The surface of TFB5 that this nanobody covers is made of short strands, neighboring helices and several loops, with part of the chain's C-terminal tail. TFB5 is a subunit of the general transcription and DNA repair factor IIH, here from Heterotrichida. Every structure and binding effect described here is computed, and nothing has been measured.

Target sequence: MVKKSEGIFICCDEPIKQYLRYLDQNHKFIIRDLGEGQLFIRQDAIKSVKEWVEEYLDQQTFRKPESANNFTN

Starting nanobody: QVQLVESGGGSVQAGGSLRLSCAASGNISSIKSVGWFRQAPGKEREGVAALNIGRGRTYYADSVKGRFTVSLDNAKNTVYLQMNSLKPEDTALYYCAADVSSPYIIIFSDSDDSYWGQGTQVTVSA

Predicted complex (target, then binder):
Amino acid sequence: MVKKSEGIFICCDEPIKQYLRYLDQNHKFIIRDLGEGQLFIRQDAIKSVKEWVEEYLDQQTFRKPESANNFTN
Amino acid sequence: QVQLVESGGGSVQAGGSLRLSCAASGNISSIKSVGWFRQAPGKEREGVAALNIGRGRTYYADSVKGRFTVSLDNAKNTVYLQMNSLKPEDTALYYCAADVSSPYIIIFSDSDDSYWGQGTQVTVSA
């Protein structure tokens, strides 16, 4: 049937996407590569993907954006 | 807790324009990403547009690129979807969504970290 019922659309920067593609070799969670920082992933992988991305960024000494008041930094 | 209320839907003829609004209230400062989804009768919900607030990045479905624009009015705590050159296939119930869990990637799910509005109907006549 429709592929959206089987997955979740995500957007991320290209370095993060490449890291996720590396992890996909073993964890098999990417349904489709949509190009331009976009992936379609299994719905049950959402929690893992969030955790993997956070771990990756913590290792990179990367400064996180702070939430601003309302919708902006 | 975040509350989202959509408005601005309606009926237009093909080629017309509408601007949808998504007013946010509650713990607004926790919001990391916002987006628009739609669901046509008998079809699955699909993503239309999304904005990562901290990075200022926008993403669009291929079917709406060049026609739809997502924007944010911080003073009004409102996210907009400007829809131009509307087609009958754009007919759907449009939802806004907010996610509070990740400042790095845009994800919207049914989990506790995402919030959804009730939807506003858009109908485009041939």
């Amino acid at each position: 049937m429709v592929k959206k019922s089987e997955g979740i659309f995500i957007c991320c920067d290209e370095p993060i996407k490449q890291y996720l593609r590396y992890l996909d070799q073993n964890h098999k969670f990417i349904i489709r590569d949509l190009g331009e920082g976009q992936l379609f992933i299994r719905q049950d992988a959402i929690k893992s993907v969030k955790e993997w991305v956070e771990e990756y960024l913590d290792q990179q000494t990367f400064r996180k954006p702070e939430s601003a008041n309302n919708f902006t930094n | 807790q975040v509350q989202l209320v959509e408005s601005g839907g309606g009926s237009v003829q093909a080629g017309g324009s509408l601007r949808l609004s998504c007013a946010a209230s509650g713990n607004i400062s926790s919001i990391k990403s916002v987006g628009w989804f739609r669901q046509a009768p008998g079809k699955e919900r699909e993503g239309v547009a999304a904005l990562n607030i901290g990075r200022g990045r926008t993403y669009y479905a291929d079917s709406v690129k060049g026609r739809f624009t997502v924007s944010l009015d911080n003073a009004k705590n409102t996210v907009y979807l400007q829809m131009n050159s509307l087609k009958p296939e754009d007919t759907a119930l449009y939802y806004c969504a907010a996610d509070v869990s990740s400042p790095y990637i845009i994800i919207f799910s049914d989990s506790d970290d995402s919030y959804w509005g009730q939807g506003t109907q858009v109908t485009v006549s041939a």

Residues are numbered sequentially along each chain, not by an antibody scheme. All changes are in the binder, and each candidate is made from and compared with the incumbent, the best design so far. The first incumbent is the starting nanobody, which has no reliably modelled position on the target.

## Two aromatics in CDR3

What does S102F+D110W do? Predicted affinity rises sharply, and this candidate becomes the incumbent. The binder now settles into a defined pose, with F102 against target helix residues K50, V53 and E54, and W110 against target S5. A phenyl ring suits valine and the hydrocarbon stems of lysine and glutamate, but this pairing cannot show which change matters more.

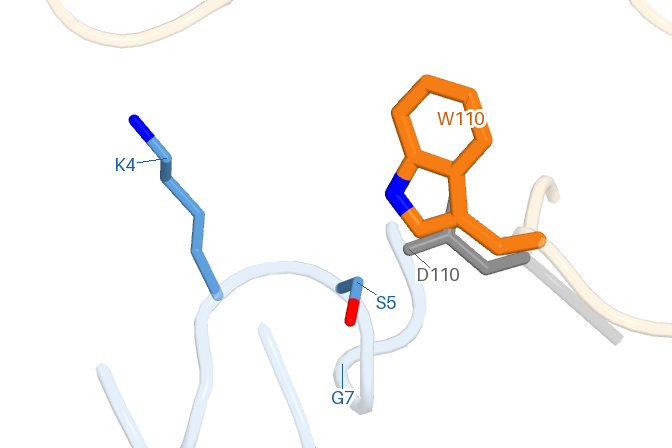
D110W near target K4, S5 and G7, with the old binder laid onto the new pose, the old side chain gray, the new one orange and target residues blue. Only one of the repeated predictions is pictured each time, with dashes for its possible hydrogen bonds; the text counts only contacts that most of the models share.

## Glycine at 109

How does S109G fare in CDR3? It ranks worse and is dropped. Serine rests on target strand residue I8, whereas glycine only grazes it, and the pose shifts. In this setting, the lost packing or the looser backbone may be the cost.

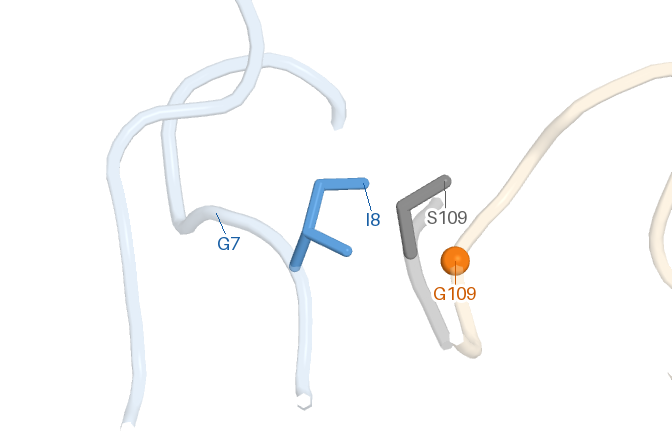
S109G beside target G7 and I8.

## Neighboring isoleucines

What follows from I105L+I106R in CDR3? Predicted affinity falls steeply, and no dependable pose remains. In the incumbent, I105 nestles among target I10, C12, I16 and V53, while I106 lies against target C11 and hydrogen-bonds to it backbone to backbone. Leucine's different branching or arginine's length and charge could each disturb this largely nonpolar fit.

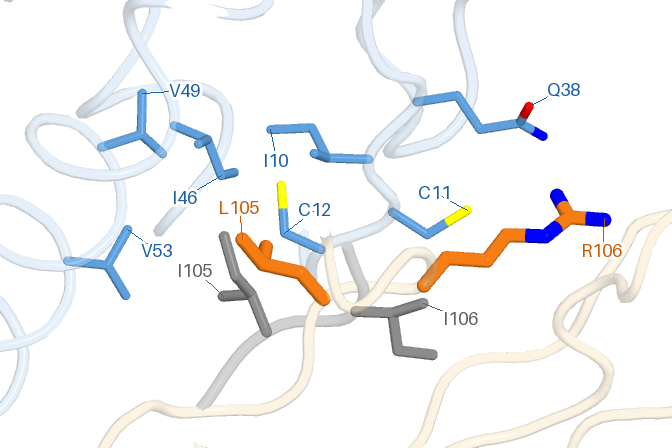
I105L+I106R with target I10, C11, C12 and V53 among the surrounding residues.

## An acid at 104

Does Y104E in CDR3 make a difference? Predicted affinity is about level, so the incumbent stays. Tyrosine lies on target E54 and L57, and glutamate keeps only L57, probably through its hydrocarbon stem. The ring appears dispensable here.

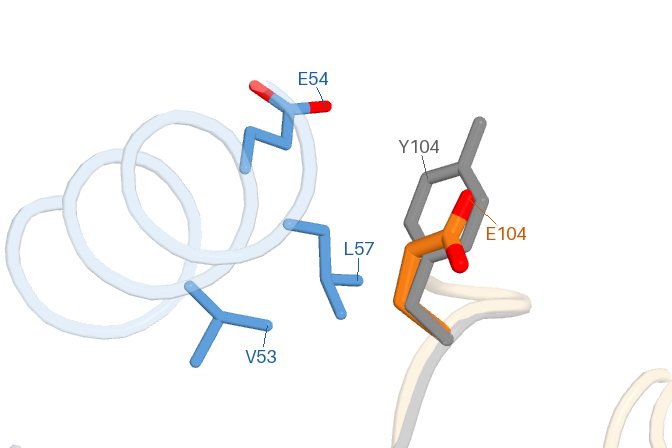
Y104E beside target V53, E54 and L57.

## CDR2 with position 102

What about I53V+G54K+F102L? The combination is predicted to impair binding severely, leaving the binder without a trustworthy pose. CDR2 residues I53 and G54 have no lasting target contact in the incumbent, while F102 covers target K50, V53 and E54. Losing the ring is a plausible cause, though replacing a loop glycine could also distort CDR2.

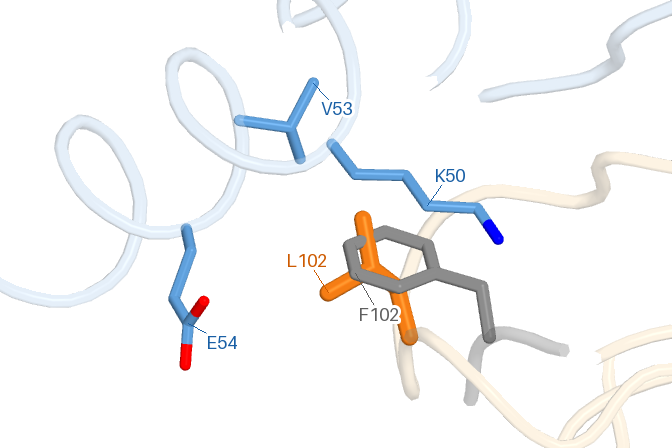
F102L beside target K50, V53 and E54.

## The far end of CDR3

Can the added methyl group of S114T matter? The change is predicted to improve binding and is carried forward. Neither serine nor threonine holds a contact with the target, so the contacts offer no explanation. An effect on loop shape is possible.

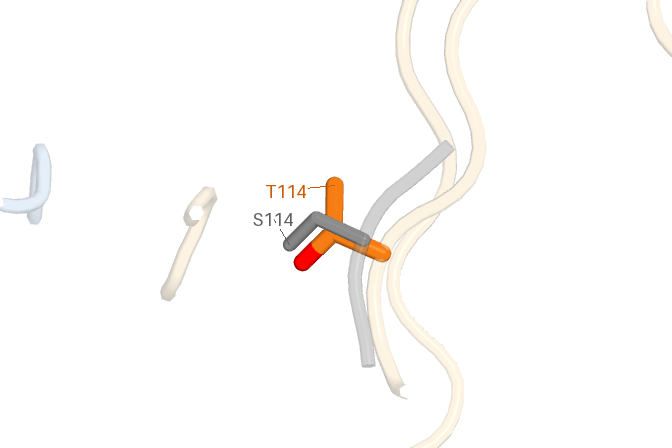
S114T, with no target residue near enough to draw.

## Three smaller side chains

How does R57S+S109G+W110D compare? It ranks better and becomes the incumbent. CDR2 residue 57 gives up a salt bridge to target D13. In CDR3, S109 had packed on target I8 and W110, by now, on target K4; G109 and D110 merely brush I8.

In exchange, binder Y59 gains a hydrogen bond to the backbone of target C12, and binder D113 a salt bridge to target K50. The binder may be seating itself better, though no single change can be credited. Tryptophan at 110 is evidently not essential, and S109G, unfavorable alone, is acceptable in this company.

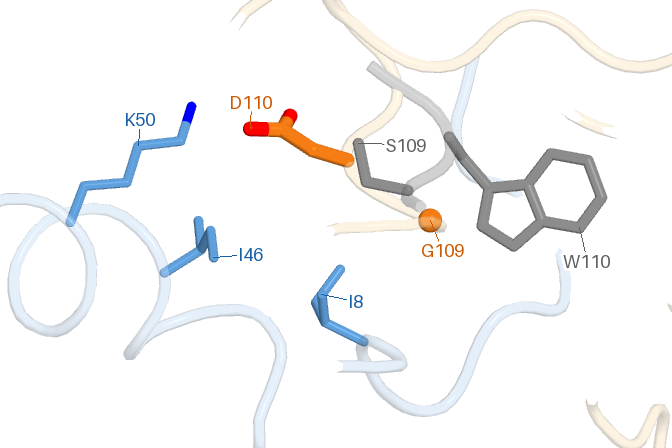
W110D and S109G near target I8, I46 and K50, with the old binder laid onto the new pose.

## Threonine in CDR1

What is the effect of I28T? Predicted affinity hardly moves, and the change is not kept. Neither side chain stays in touch with the target, which fits the indifference to a more polar residue.

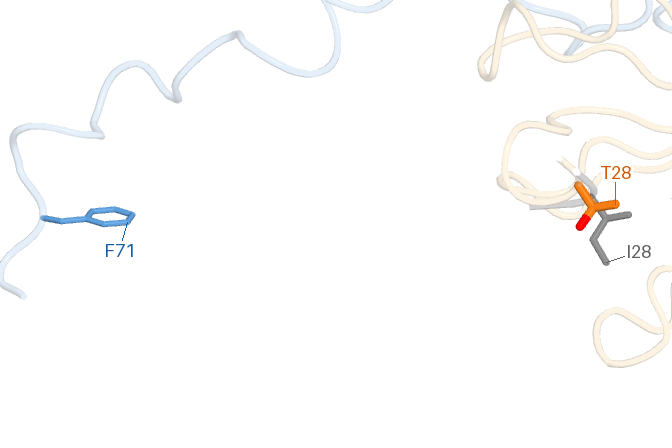
I28T with target F71.

## A larger ring at 59

How is Y59W received in CDR2? It ranks much worse. Tyrosine packs on target C11, C12, G37 and Q38 and hydrogen-bonds to the backbone of target C12 and D13. Tryptophan keeps C11 and Q38, reaches target F9 and bonds to the backbone of target E36 instead.

Elsewhere, binder Y60 loses its backbone hydrogen bond to target Q38, binder I107 leaves target I10, and binder D62 comes close to the like charge of target E36. The bulkier ring seems to unsettle the whole neighborhood.

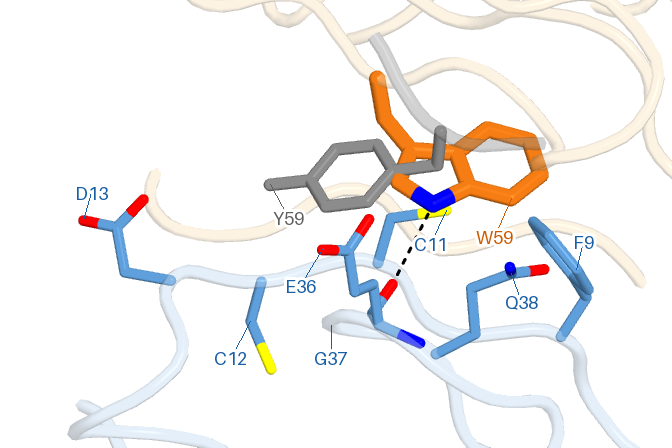
Y59W among target F9, C11, C12, D13, E36 and Q38.

## Threonine at 104

Where does Y104T leave the design? Predicted affinity falls, so tyrosine stays. Threonine keeps target L57 and loses target E54, just as glutamate did without penalty in an earlier incumbent. The contacts therefore do not explain the difference, although a short, branched side chain may fit less well.

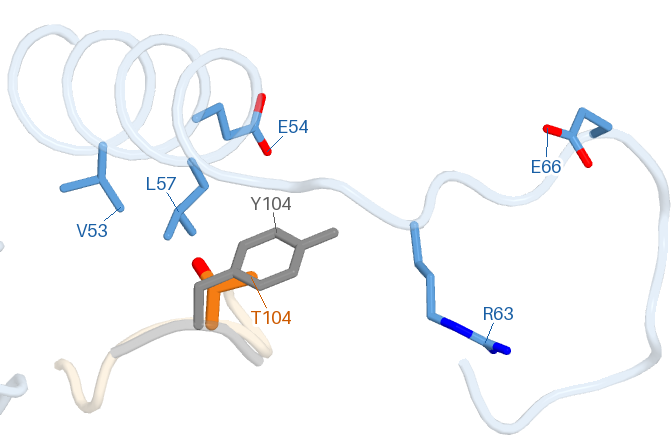
Y104T near target V53, E54 and L57.

## One change in each CDR

What comes of S33G+N52S+D112E? The candidate ranks about the same and is set aside. None of these positions engages the target steadily, before or after. Binder Y59 nevertheless loses its hydrogen bonds to the backbone of target C12 and D13, and binder S101 its bond to target K50. Those bonds alone seem not to decide the ranking, which points toward shape as the trouble with Y59W.

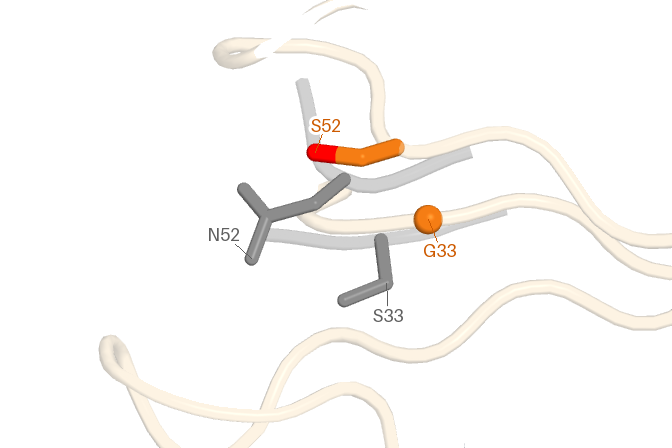
S33G and N52S, with no target residue close enough to appear.

## Three positions along CDR3

How does F102S+I105V+S111N turn out? Predicted affinity falls a long way. S102 lets go of target K50, V53 and E54, and V105 retains target I10, C12 and V53 but no longer reaches I16. Binder Y59 also loses its bond to the backbone of target C12.

N111 newly touches target I46, and the backbone of binder D110 bonds to target Q43, but these gains do not compensate. Reduced nonpolar packing is the likely cause, though its share at 102 and 105 is unresolved.

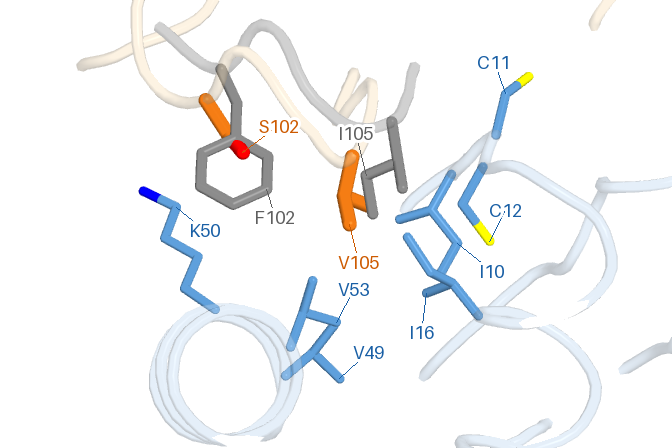
I105V and F102S near target I10, C12, I16, K50 and V53.

## A longer acid at 112

Does D112E register on its own? Predicted binding is essentially unchanged, and the incumbent stands. This CDR3 position keeps its charge and has no persistent target partner with either acid.

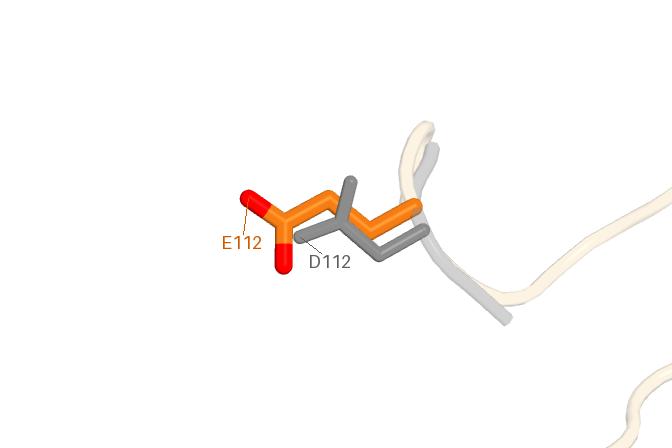
D112E, with no target residue within drawing range.

## Rings at 102 and 111

What happens with F102W+S111H in CDR3? The pair is predicted to impair binding greatly. Tryptophan keeps target V53 and E54 but loses K50, while H111 meets target I46, which serine did not. The pose shifts, separating binder S101 from target K50 and binder Y104 from target E54. Either larger side chain could be pushing the loop out of place.

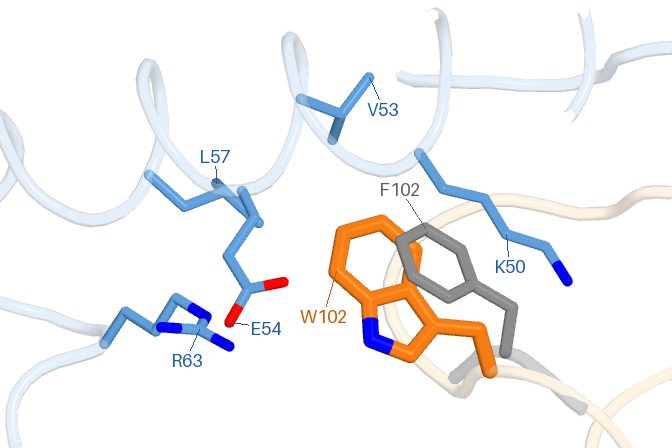
F102W beside target K50, V53, E54 and L57.

## Positions 28 and 52 together

Does I28T+N52S alter the picture? It ranks level with the incumbent and is not adopted. These CDR1 and CDR2 positions make no sustained target contact in either form, consistent with their earlier neutral showings.

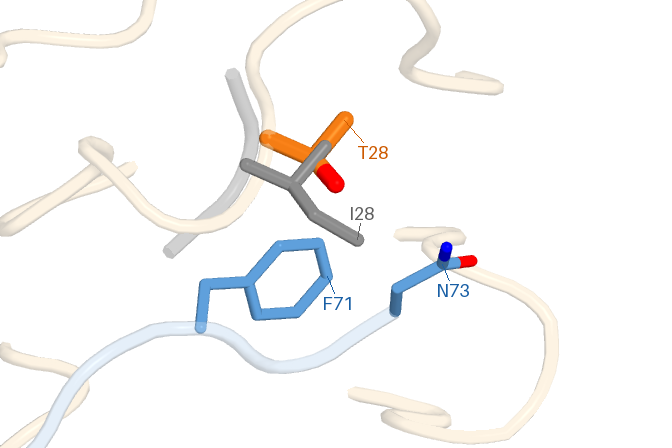
I28T with target F71 and N73.

## Tyrosine in CDR1

What does K32Y bring? Predicted affinity stays about where it was, and lysine is retained. Neither residue settles against the target, so trading a charge for a ring adds no lasting contact.

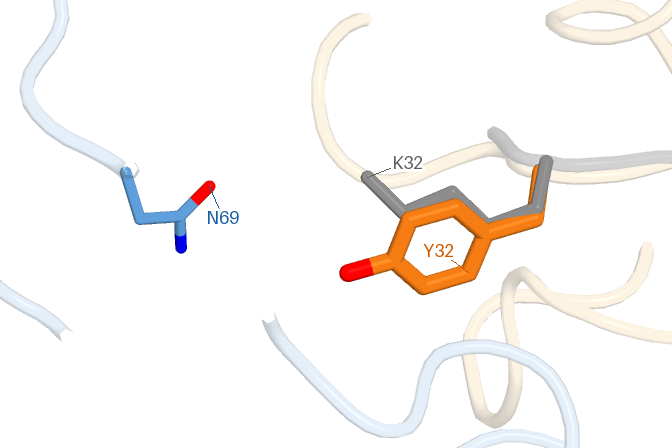
K32Y with target N69.

## Positions 32, 59 and 113

How does K32F+Y59W+D113E perform? It ranks far worse. Position 32 remains unengaged, and E113 preserves the salt bridge to target K50. W59 holds target C11 and Q38 but loses tyrosine's packing on C12 and G37 and its hydrogen bonds to the target backbone. Since Y59W alone causes a large predicted loss, it is the leading suspect.

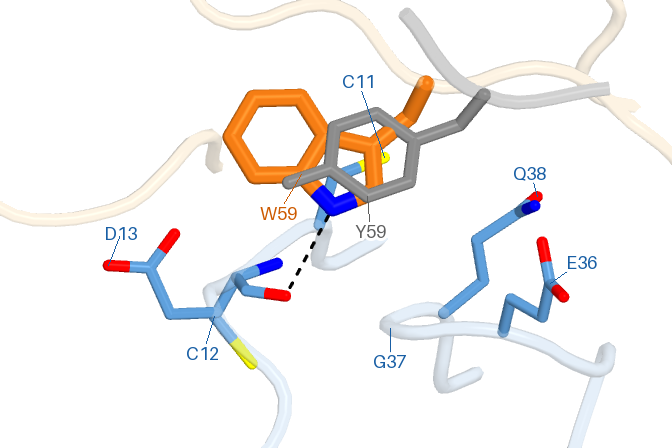
Y59W among target C11, C12, D13, G37 and Q38.

## Positions 31, 105 and 109

What results from I31G+I105Q+G109V? Predicted affinity plunges, and the pose becomes uncertain. The candidate removes a CDR1 side chain that packs on target F71, puts a polar amide where I105 meets target I10, C12, I16 and V53, and adds bulk where G109 skims target I8. Burying the amide is probably costly, but any of the three could contribute.

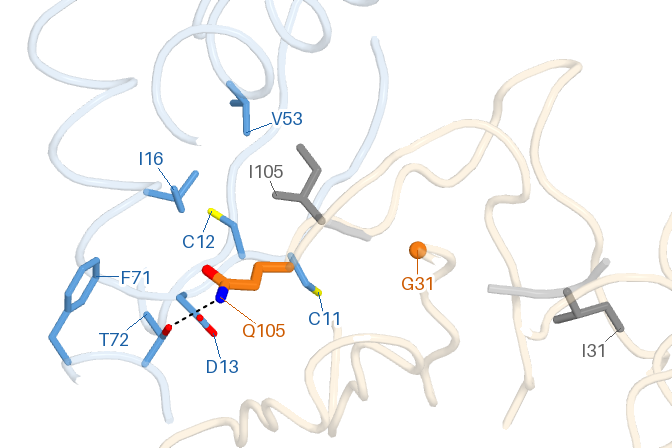
I105Q and I31G near target C12, I16, V53 and F71.

## Phenylalanine in CDR2

How much does R55F change? Predicted affinity holds roughly steady, so the change is not kept. Arginine's salt bridge to target D13 disappears, phenylalanine finds no regular partner, and the pose shifts. That bridge appears to add little, perhaps because water competes for it.

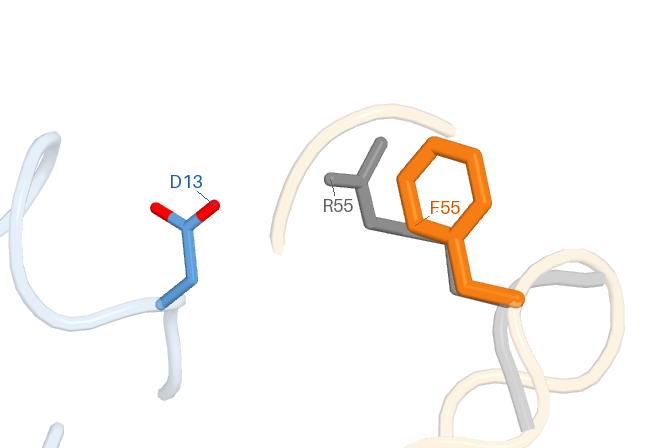
R55F beside target D13.

## What this target wants

The best design is the candidate made with R57S+S109G+W110D. It carries R57S, S102F, S109G and S114T relative to the start, ranks far above it and has a confidently modelled interface.

Final nanobody: QVQLVESGGGSVQAGGSLRLSCAASGNISSIKSVGWFRQAPGKEREGVAALNIGRGSTYYADSVKGRFTVSLDNAKNTVYLQMNSLKPEDTALYYCAADVSFPYIIIFGDSDDTYWGQGTQVTVSA

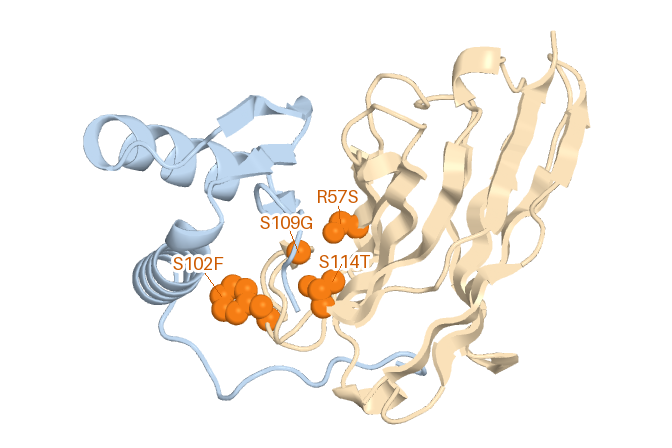
The final complex, with the target pale blue, the binder pale orange and side chains that differ from the start as orange spheres.

The predictions favor a largely nonpolar CDR3 spanning the target's strand and helices. Binder I106 and F108 pair through their backbones with target C11 and F9, while I107 packs on target I10, I46 and K50. Phenylalanine at 102 and isoleucine at 105 are the preferred side chains: every candidate replacing either ranks far worse, although always with other changes present. Position 104 is more forgiving, accepting glutamate but faring worse with threonine.

In CDR2, the predictions favor tyrosine at 59, fitted against target C11, C12, G37 and Q38. Around this core, binder D113, E44 and K65 form salt bridges with target K50, R32 and E36, respectively, and CDR1, CDR2 and framework residues enclose target F71, though none of these contacts is tested alone. Binder positions 28, 32, 52, 55 and 112 show some latitude, and arginines aimed at target D13 appear optional.

The clearest thing to avoid is tryptophan at 59. The predictions also argue against shrinking, enlarging or adding polarity to the side chains at 102 and 105, where a close nonpolar fit seems to matter more than extra contacts nearby.